# Editing a nanobody against a response regulator receiver protein

A phenylalanine in a loop is the landmark of this site on the target, a response regulator receiver protein from Geobacteraceae. All structures and binding effects here are computed estimates that only experiments could confirm.

Target sequence: MKKQRILVIDDDQTITTLLEGILEWAGFEVCLAGNAAEANKYIWDGVKPALIILDVMMPFLSGEKVAEIYKSNEATRDIPILYASAKSEGELQALVELTGACGYLQKPFGASRVVAAVRKILG

Starting nanobody: QLQLVESGGGLVQAGGSMRLSCAASGTITPDIMGWHRQAPGKQRELVAKIYDGRTDYDDSVKGRFTISRDNTKNTVYLQMNSLKVEDTAVYYCAAAYYSSGIAEYWGQGTQVTVSS

Modelled complex:
Amino acid sequence: MKKQRILVIDDDQTITTLLEGILEWAGFEVCLAGNAAEANKYIWDGVKPALIILDVMMPFLSGEKVAEIYKSNEATRDIPILYASAKSEGELQALVELTGACGYLQKPFGASRVVAAVRKILG
Amino acid sequence: QLQLVESGGGLVQAGGSMRLSCAASGTITPDIMGWHRQAPGKQRELVAKIYDGRTDYDDSVKGRFTISRDNTKNTVYLQMNSLKVEDTAVYYCAAAYYSSGIAEYWGQGTQVTVSS
């Protein structure tokens, strides 16, 4: 069975390393990008990811702006987005509703919360 | 192959003024342009950005710094007034395009030194 691809966009290398380990252990193929520009090769230059895990607090282009850009483009609007952020749950729920994301992971998180959230979106 | 070329940095006395310029080399108008700075021993931080008819400023520079741009030249400016020693940093220009994917570009930086 072909592994589903998850793209992680986060400028914090500790977070990207943690998520890669958790999600590869759970059976997913993982791609990492430190910002949206680095993510382009995984979105525009091949097979799209099944899910994007997106940091909100990134320099210059924030995660909610990146989500807005992806949702406004026919090529990317159908890719589900899961935020990862230290913001409060209330703030994250508001961002989900505003941008049409599928949910959020509040930092800090452990492996079980990550896997449960991803499985809820992908099956 | 976009390049961002900063100019206008240098040495200035506290209380003085300085204007930074940054020209983007392409023919497509960037969707957003802005300035970040990195002081010695600190992380790079947003100073100001301009996009969609809006401007955003870091609280430490509000009222003293003004960002503007000339879309006919793909150039962004940072007018810095009432300069303080703590404004000493390398200032970096940034630009982003997001009409057909996301592209984000950074300049090489220009030194601004404010002496007491």

Numbering is sequential along each chain, not by antibody convention. Initially, binder Ile32, His36, Ala94, Ala96, Glu104 and Trp106 surround that landmark, Phe60, while binder Tyr98 and Ile102 rest against neighbouring helices. Each round edits the current lead, the best design so far.

## Round 1

Does G34Q impair binding to the target?

Result: Yes, predicted binding is severely impaired. Gly34 in CDR1 grazes target Phe60, and with glutamine no reliable complex emerges. The added side chain may not fit this particular arrangement.

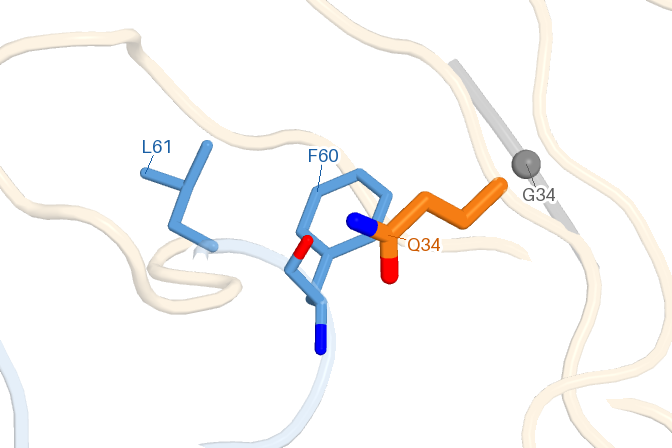
G34Q overlaid on the earlier pose near target Phe60 and Leu61, with the old residue gray, the new orange and the target's blue. These views use one predicted model apiece and draw its polar contacts as dashes; the text goes by what most predictions agree on, which may be fewer bonds.

## Round 2

Does the I102M, E104R variant hold the target more tightly?

Result: Seemingly not; its modelled grip loosens greatly. In CDR3, Ile102 lies against target Ala36, Ile69 and Tyr70, and Glu104 against target Phe60. The variant's placement is uncertain, and either methionine's flexibility or the charge reversal could be responsible.

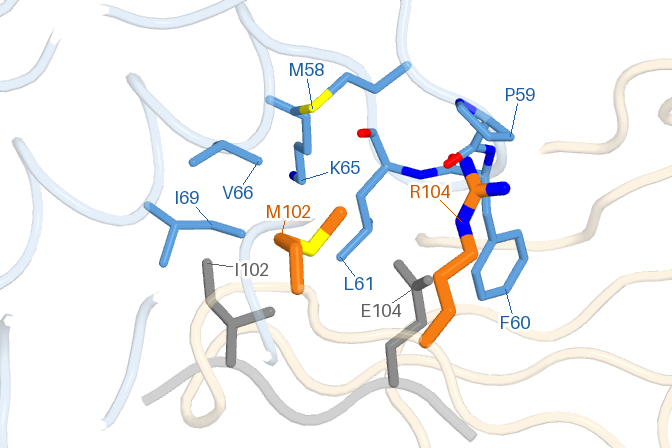
I102M and E104R overlaid on the earlier pose near target Phe60, Leu61 and Ile69.

## Round 3

Would G34L with E104Y be a gain or a loss for binding?

Result: A large predicted loss. Both binder positions border target Phe60, and enlarging them together leaves no dependable pose, perhaps through crowding.

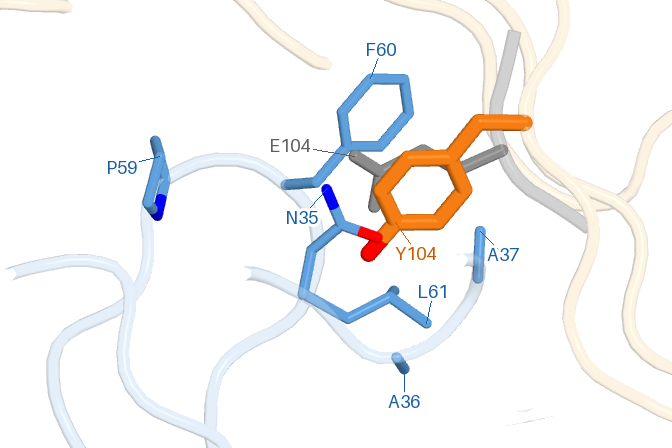
E104Y beside target Ala36, Ala37 and Phe60.

## Round 4

Do I32W and I102L impair binding?

Result: Yes, computed binding falls sharply. Tryptophan adds bulk where CDR1's Ile32 meets target Phe60, while leucine changes the branching against the helices. With no trustworthy pose, the cause stays unresolved.

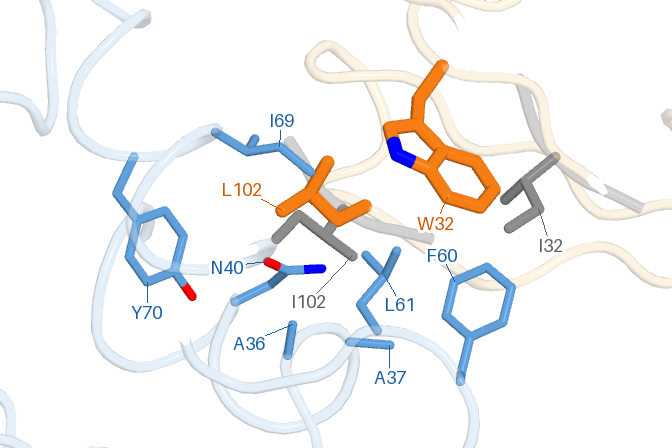
I32W and I102L with target Phe60, Ile69 and Tyr70.

## Round 5

Does the K49R variant hold on more tightly?

Result: Seemingly not; its predicted grip stays similar. Lys49 in CDR2 only brushes target Phe60, whereas arginine hydrogen-bonds to that residue's backbone and to target Ser62. The cost of shedding water may offset these bonds. Lysine stays.

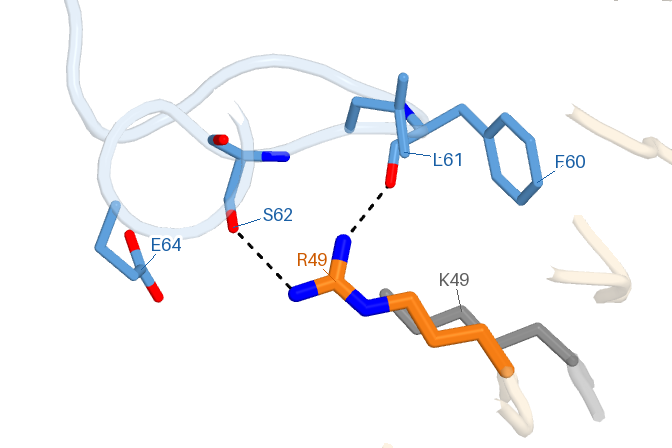
K49R near target Phe60, Ser62 and Glu64.

## Round 6

Would A95L with Y98F be a gain or a loss?

Result: A predicted loss. In CDR3, Ala95 skims target Phe60 and Tyr98 leans on target Lys65 and Ile69. The variant cannot be placed reliably; the added bulk or the missing hydroxyl might explain it.

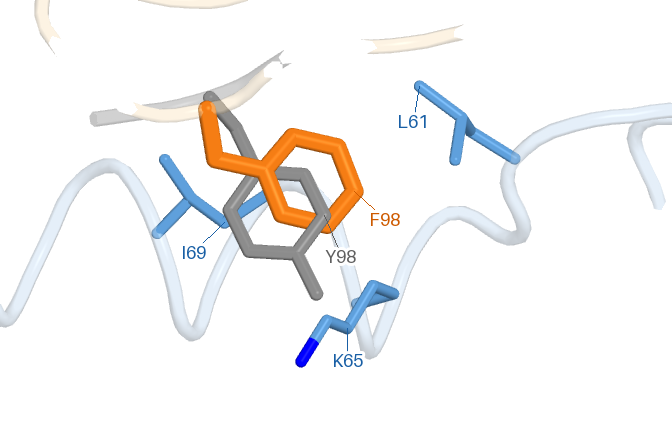
Y98F beside target Leu61, Lys65 and Ile69.

## Round 7

Does A96F impair binding?

Result: Yes, modelled binding suffers badly. CDR3's Ala96 nestles against target Phe60 and Leu61, and phenylalanine yields no convincing complex. This spot is hydrophobic but apparently too tight for a ring.

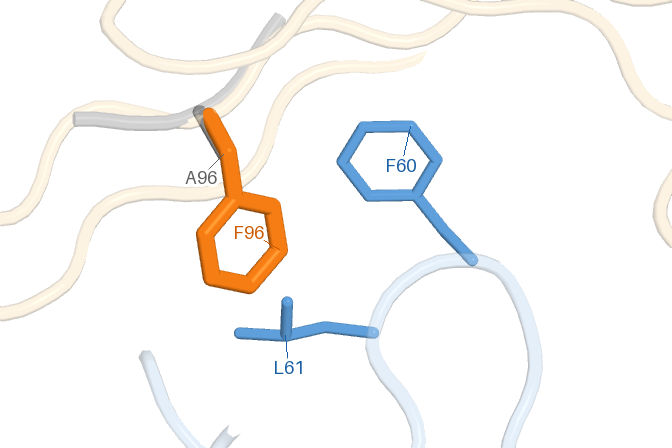
A96F beside target Phe60 and Leu61.

## Round 8

Does the Y51E variant hold the target more tightly?

Result: Seemingly yes; predicted binding improves. Tyr51 in CDR2 has no lasting contact, but glutamate forms a salt bridge with target Lys65. Pairing opposite charges probably explains the gain, and Y51E joins the current lead.

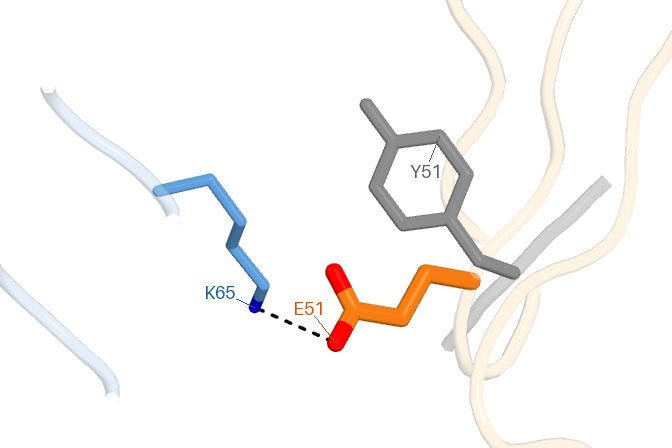
Y51E with target Lys65.

## Round 9

Would A103R be a gain or a loss?

Result: Neither one, by prediction. CDR3's Ala103 makes no consistent contact, and arginine merely grazes target Ala37 and Asn40, presumably staying mostly in solvent. The edit is not kept.

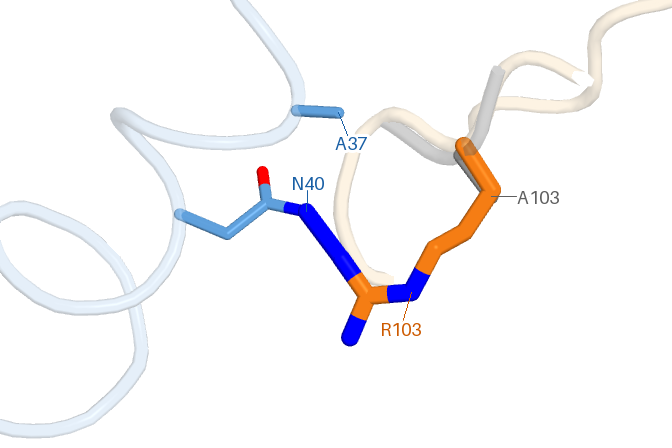
A103R near target Ala37 and Asn40.

## Round 10

Do A96Y and I102F impair binding?

Result: Yes, computed binding is far weaker. Binder Tyr96 adds a hydrogen bond to target Ala37's backbone, and binder Phe102 spreads further across the helices. However, binder Glu104 and Trp106 leave target Phe60, suggesting that the rings displace more valuable packing.

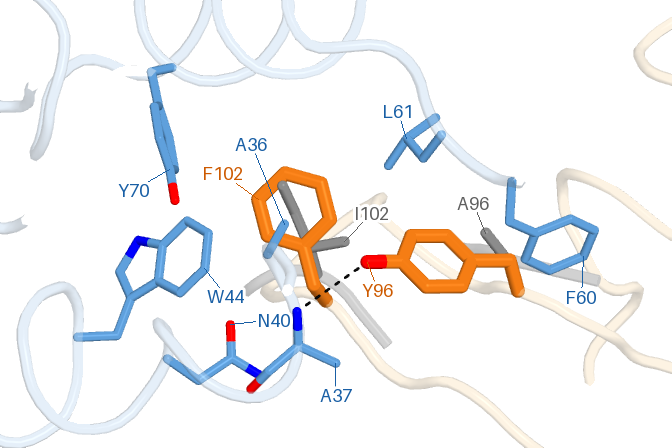
A96Y and I102F among target Ala37, Asn40, Phe60 and Tyr70.

## Round 11

Does the G34Q, G101A variant hold on more tightly?

Result: Seemingly yes; its modelled grip tightens. Binder Gln34 settles against target Phe60 as binder Ile32 and His36 lose it. In CDR3, Ala101 presses on target Asn40 and Trp44, which glycine only brushes. Since G34Q alone hurts in round 1, alanine is the likelier contributor. Both edits carry forward.

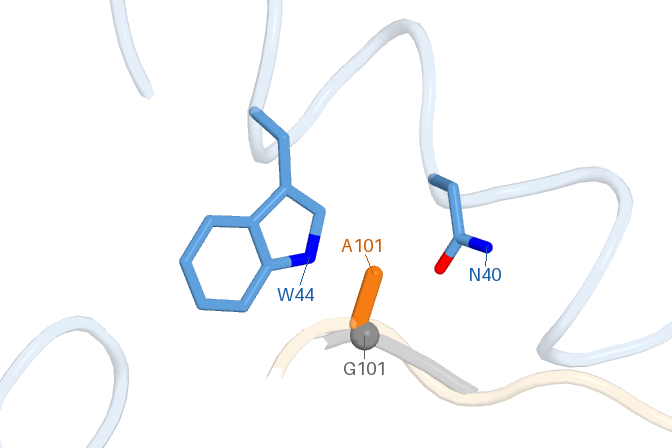
G101A beside target Asn40 and Trp44.

## Round 12

Would Q34G with I102A be a gain or a loss?

Result: A predicted gain, and both enter the current lead. Binder Ala102 gives up isoleucine's helix packing but keeps its backbone hydrogen bond to target Asn40. The pose shifts: binder Ile32 and His36 regain target Phe60, framework Gln43 reaches target Gln13, and binder Glu51 loses its salt bridge. The smaller residues may together let the nanobody seat better.

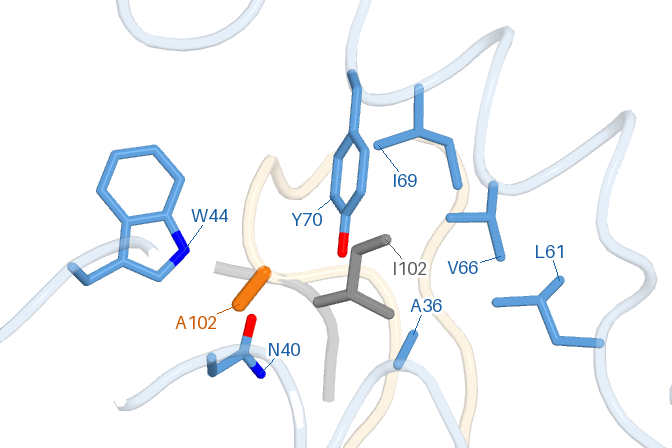
I102A near target Ala36, Asn40, Ile69 and Tyr70.

## Round 13

Do A101G and A103R impair binding?

Result: Yes, predicted binding drops steeply. In the shifted pose, binder Ala101 sits against target Trp44 and Asn73, and binder Ala103 against target Ile69. Their replacements make only glancing contacts. Binder Glu51 recovers its salt bridge, but framework Arg44 and Leu46 lose target Glu38 and Phe60, respectively.

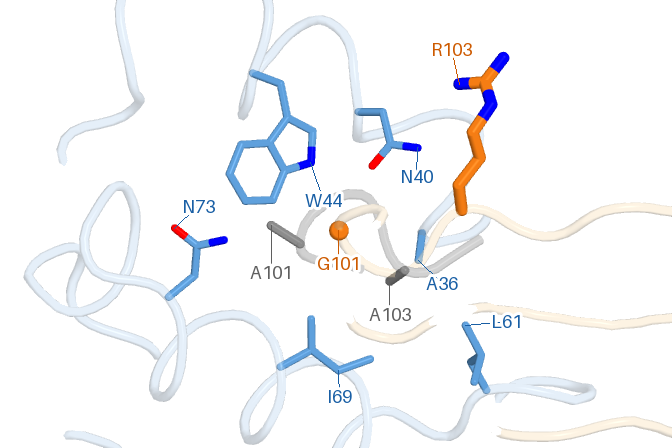
A101G and A103R near target Asn40, Trp44, Ile69 and Asn73.

## Round 14

Does the A95L, A96W variant hold on more tightly?

Result: Seemingly not; its computed grip is far looser. The two binder alanines adjoin target Phe60 and Leu61, and enlarging both leaves no credible pose. Crowding would fit the other aromatic edits at position 96.

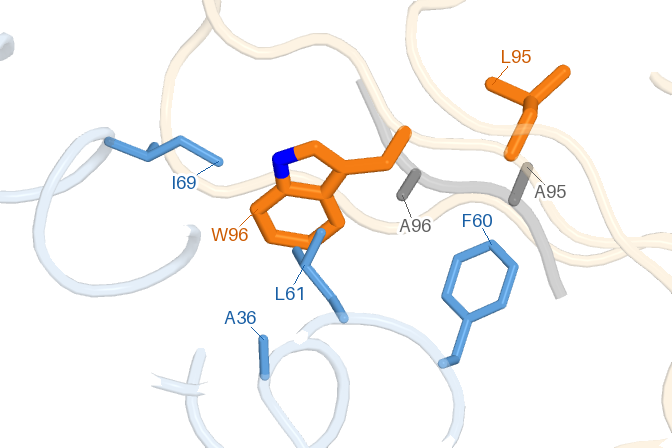
A95L and A96W near target Phe60 and Leu61.

## Round 15

Would G34I with E104Y be a gain or a loss?

Result: A heavy predicted loss. Binder Glu104 now hydrogen-bonds to target Ala36's backbone and lies along target Ala37, Phe60 and Leu61. The variant has no settled placement. Tyrosine may disrupt that network, or isoleucine may crowd Phe60.

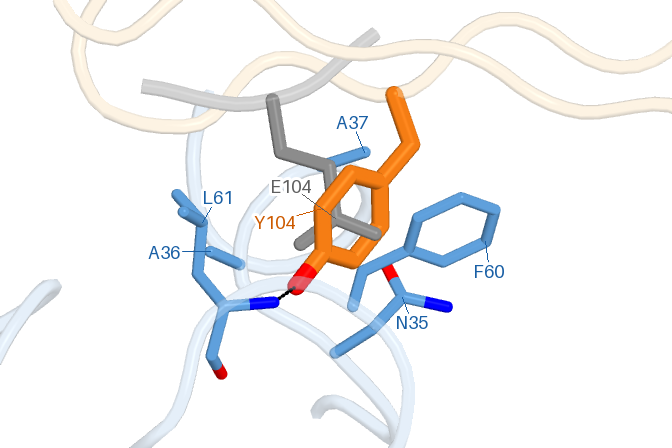
E104Y among target Ala36, Ala37, Phe60 and Leu61.

## Round 16

Do Y98V and Y105D impair binding?

Result: Yes, modelled binding weakens greatly. Binder Tyr98 rests on target Lys65, whereas the shorter valine only skims target Ile69. Binder residue 105 grazes target Ala37 either way. Lost ring packing is a plausible cause, though aspartate may contribute.

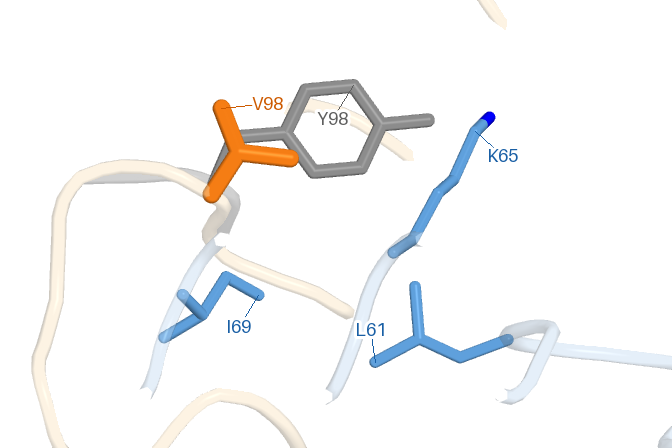
Y98V beside target Leu61, Lys65 and Ile69.

## Round 17

Does G34Q make the current lead hold on more tightly?

Result: Seemingly not; its predicted grip loosens drastically. Replacing the glycine beside target Phe60 leaves no reliable complex, even with binder Ala101 present. Glutamine appears to depend on its surroundings, succeeding only alongside both Ala101 and Ile102.

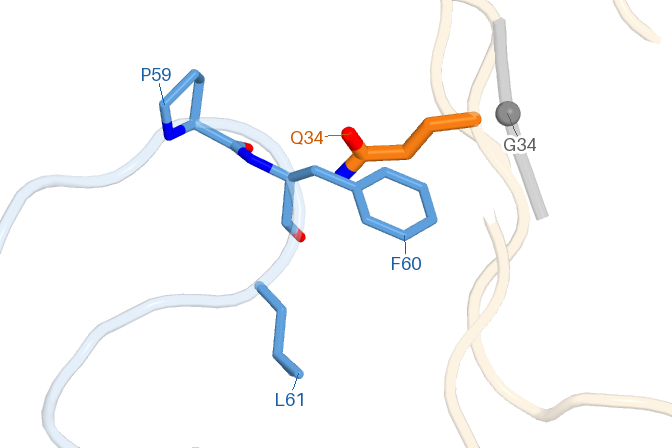
G34Q overlaid on the earlier pose near target Pro59, Phe60 and Leu61.

## Round 18

Would A101G alone be a gain or a loss?

Result: A large computed loss. Without the methyl group that meets target Trp44 and Asn73, the pose becomes uncertain. This isolates the value of binder Ala101, which probably supplies packing and may also stiffen CDR3.

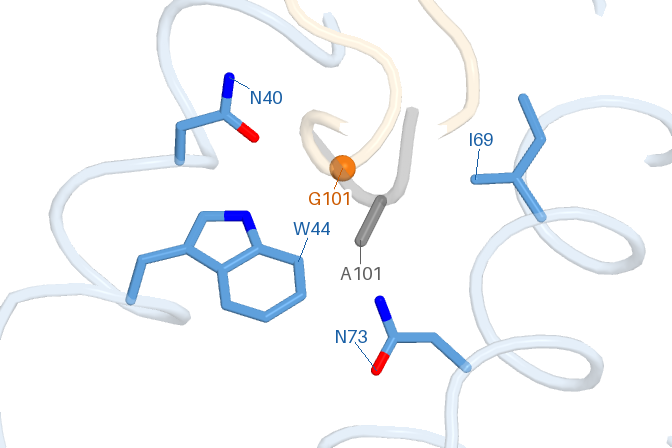
A101G near target Asn40, Trp44 and Asn73.

## What this target wants

The best design comes from round 12. It carries Y51E, G101A and I102A, has a confidently modelled interface, and is predicted to bind far better than the start.

Final sequence: QLQLVESGGGLVQAGGSMRLSCAASGTITPDIMGWHRQAPGKQRELVAKIEDGRTDYDDSVKGRFTISRDNTKNTVYLQMNSLKVEDTAVYYCAAAYYSSAAAEYWGQGTQVTVSS

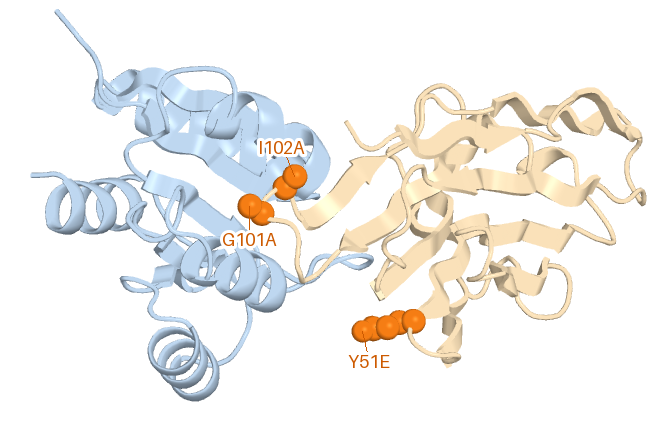
The final complex, with the target pale blue, the binder pale orange and side chains changed from the start as orange spheres.

The predictions favor enclosing target Phe60 with binder Ile32, His36, Leu46, Lys49, Ala94 and Glu104, while Gly34 and Ala96 stay small. Polar contacts frame this packing: binder Lys49 and Glu104 hydrogen-bond to the target's backbone, and binder Arg44 pairs with target Glu38. Binder Glu51 helps in the earlier pose, but its value after the shift is untested.

Along the helices, they favor binder Tyr98's ring against target Lys65 and alanines at binder positions 101 to 103, which meet target Trp44, Asn40 and Ile69 in turn. Ala101 has the clearest support.

They disfavor glycine at binder position 101, aromatic rings at 96 and, in most settings, bulk at 34. Replacing Glu104 also looks risky, although it is only tested alongside other edits. Overall, the predictions favor a close fit from small side chains over extra contacts from large ones.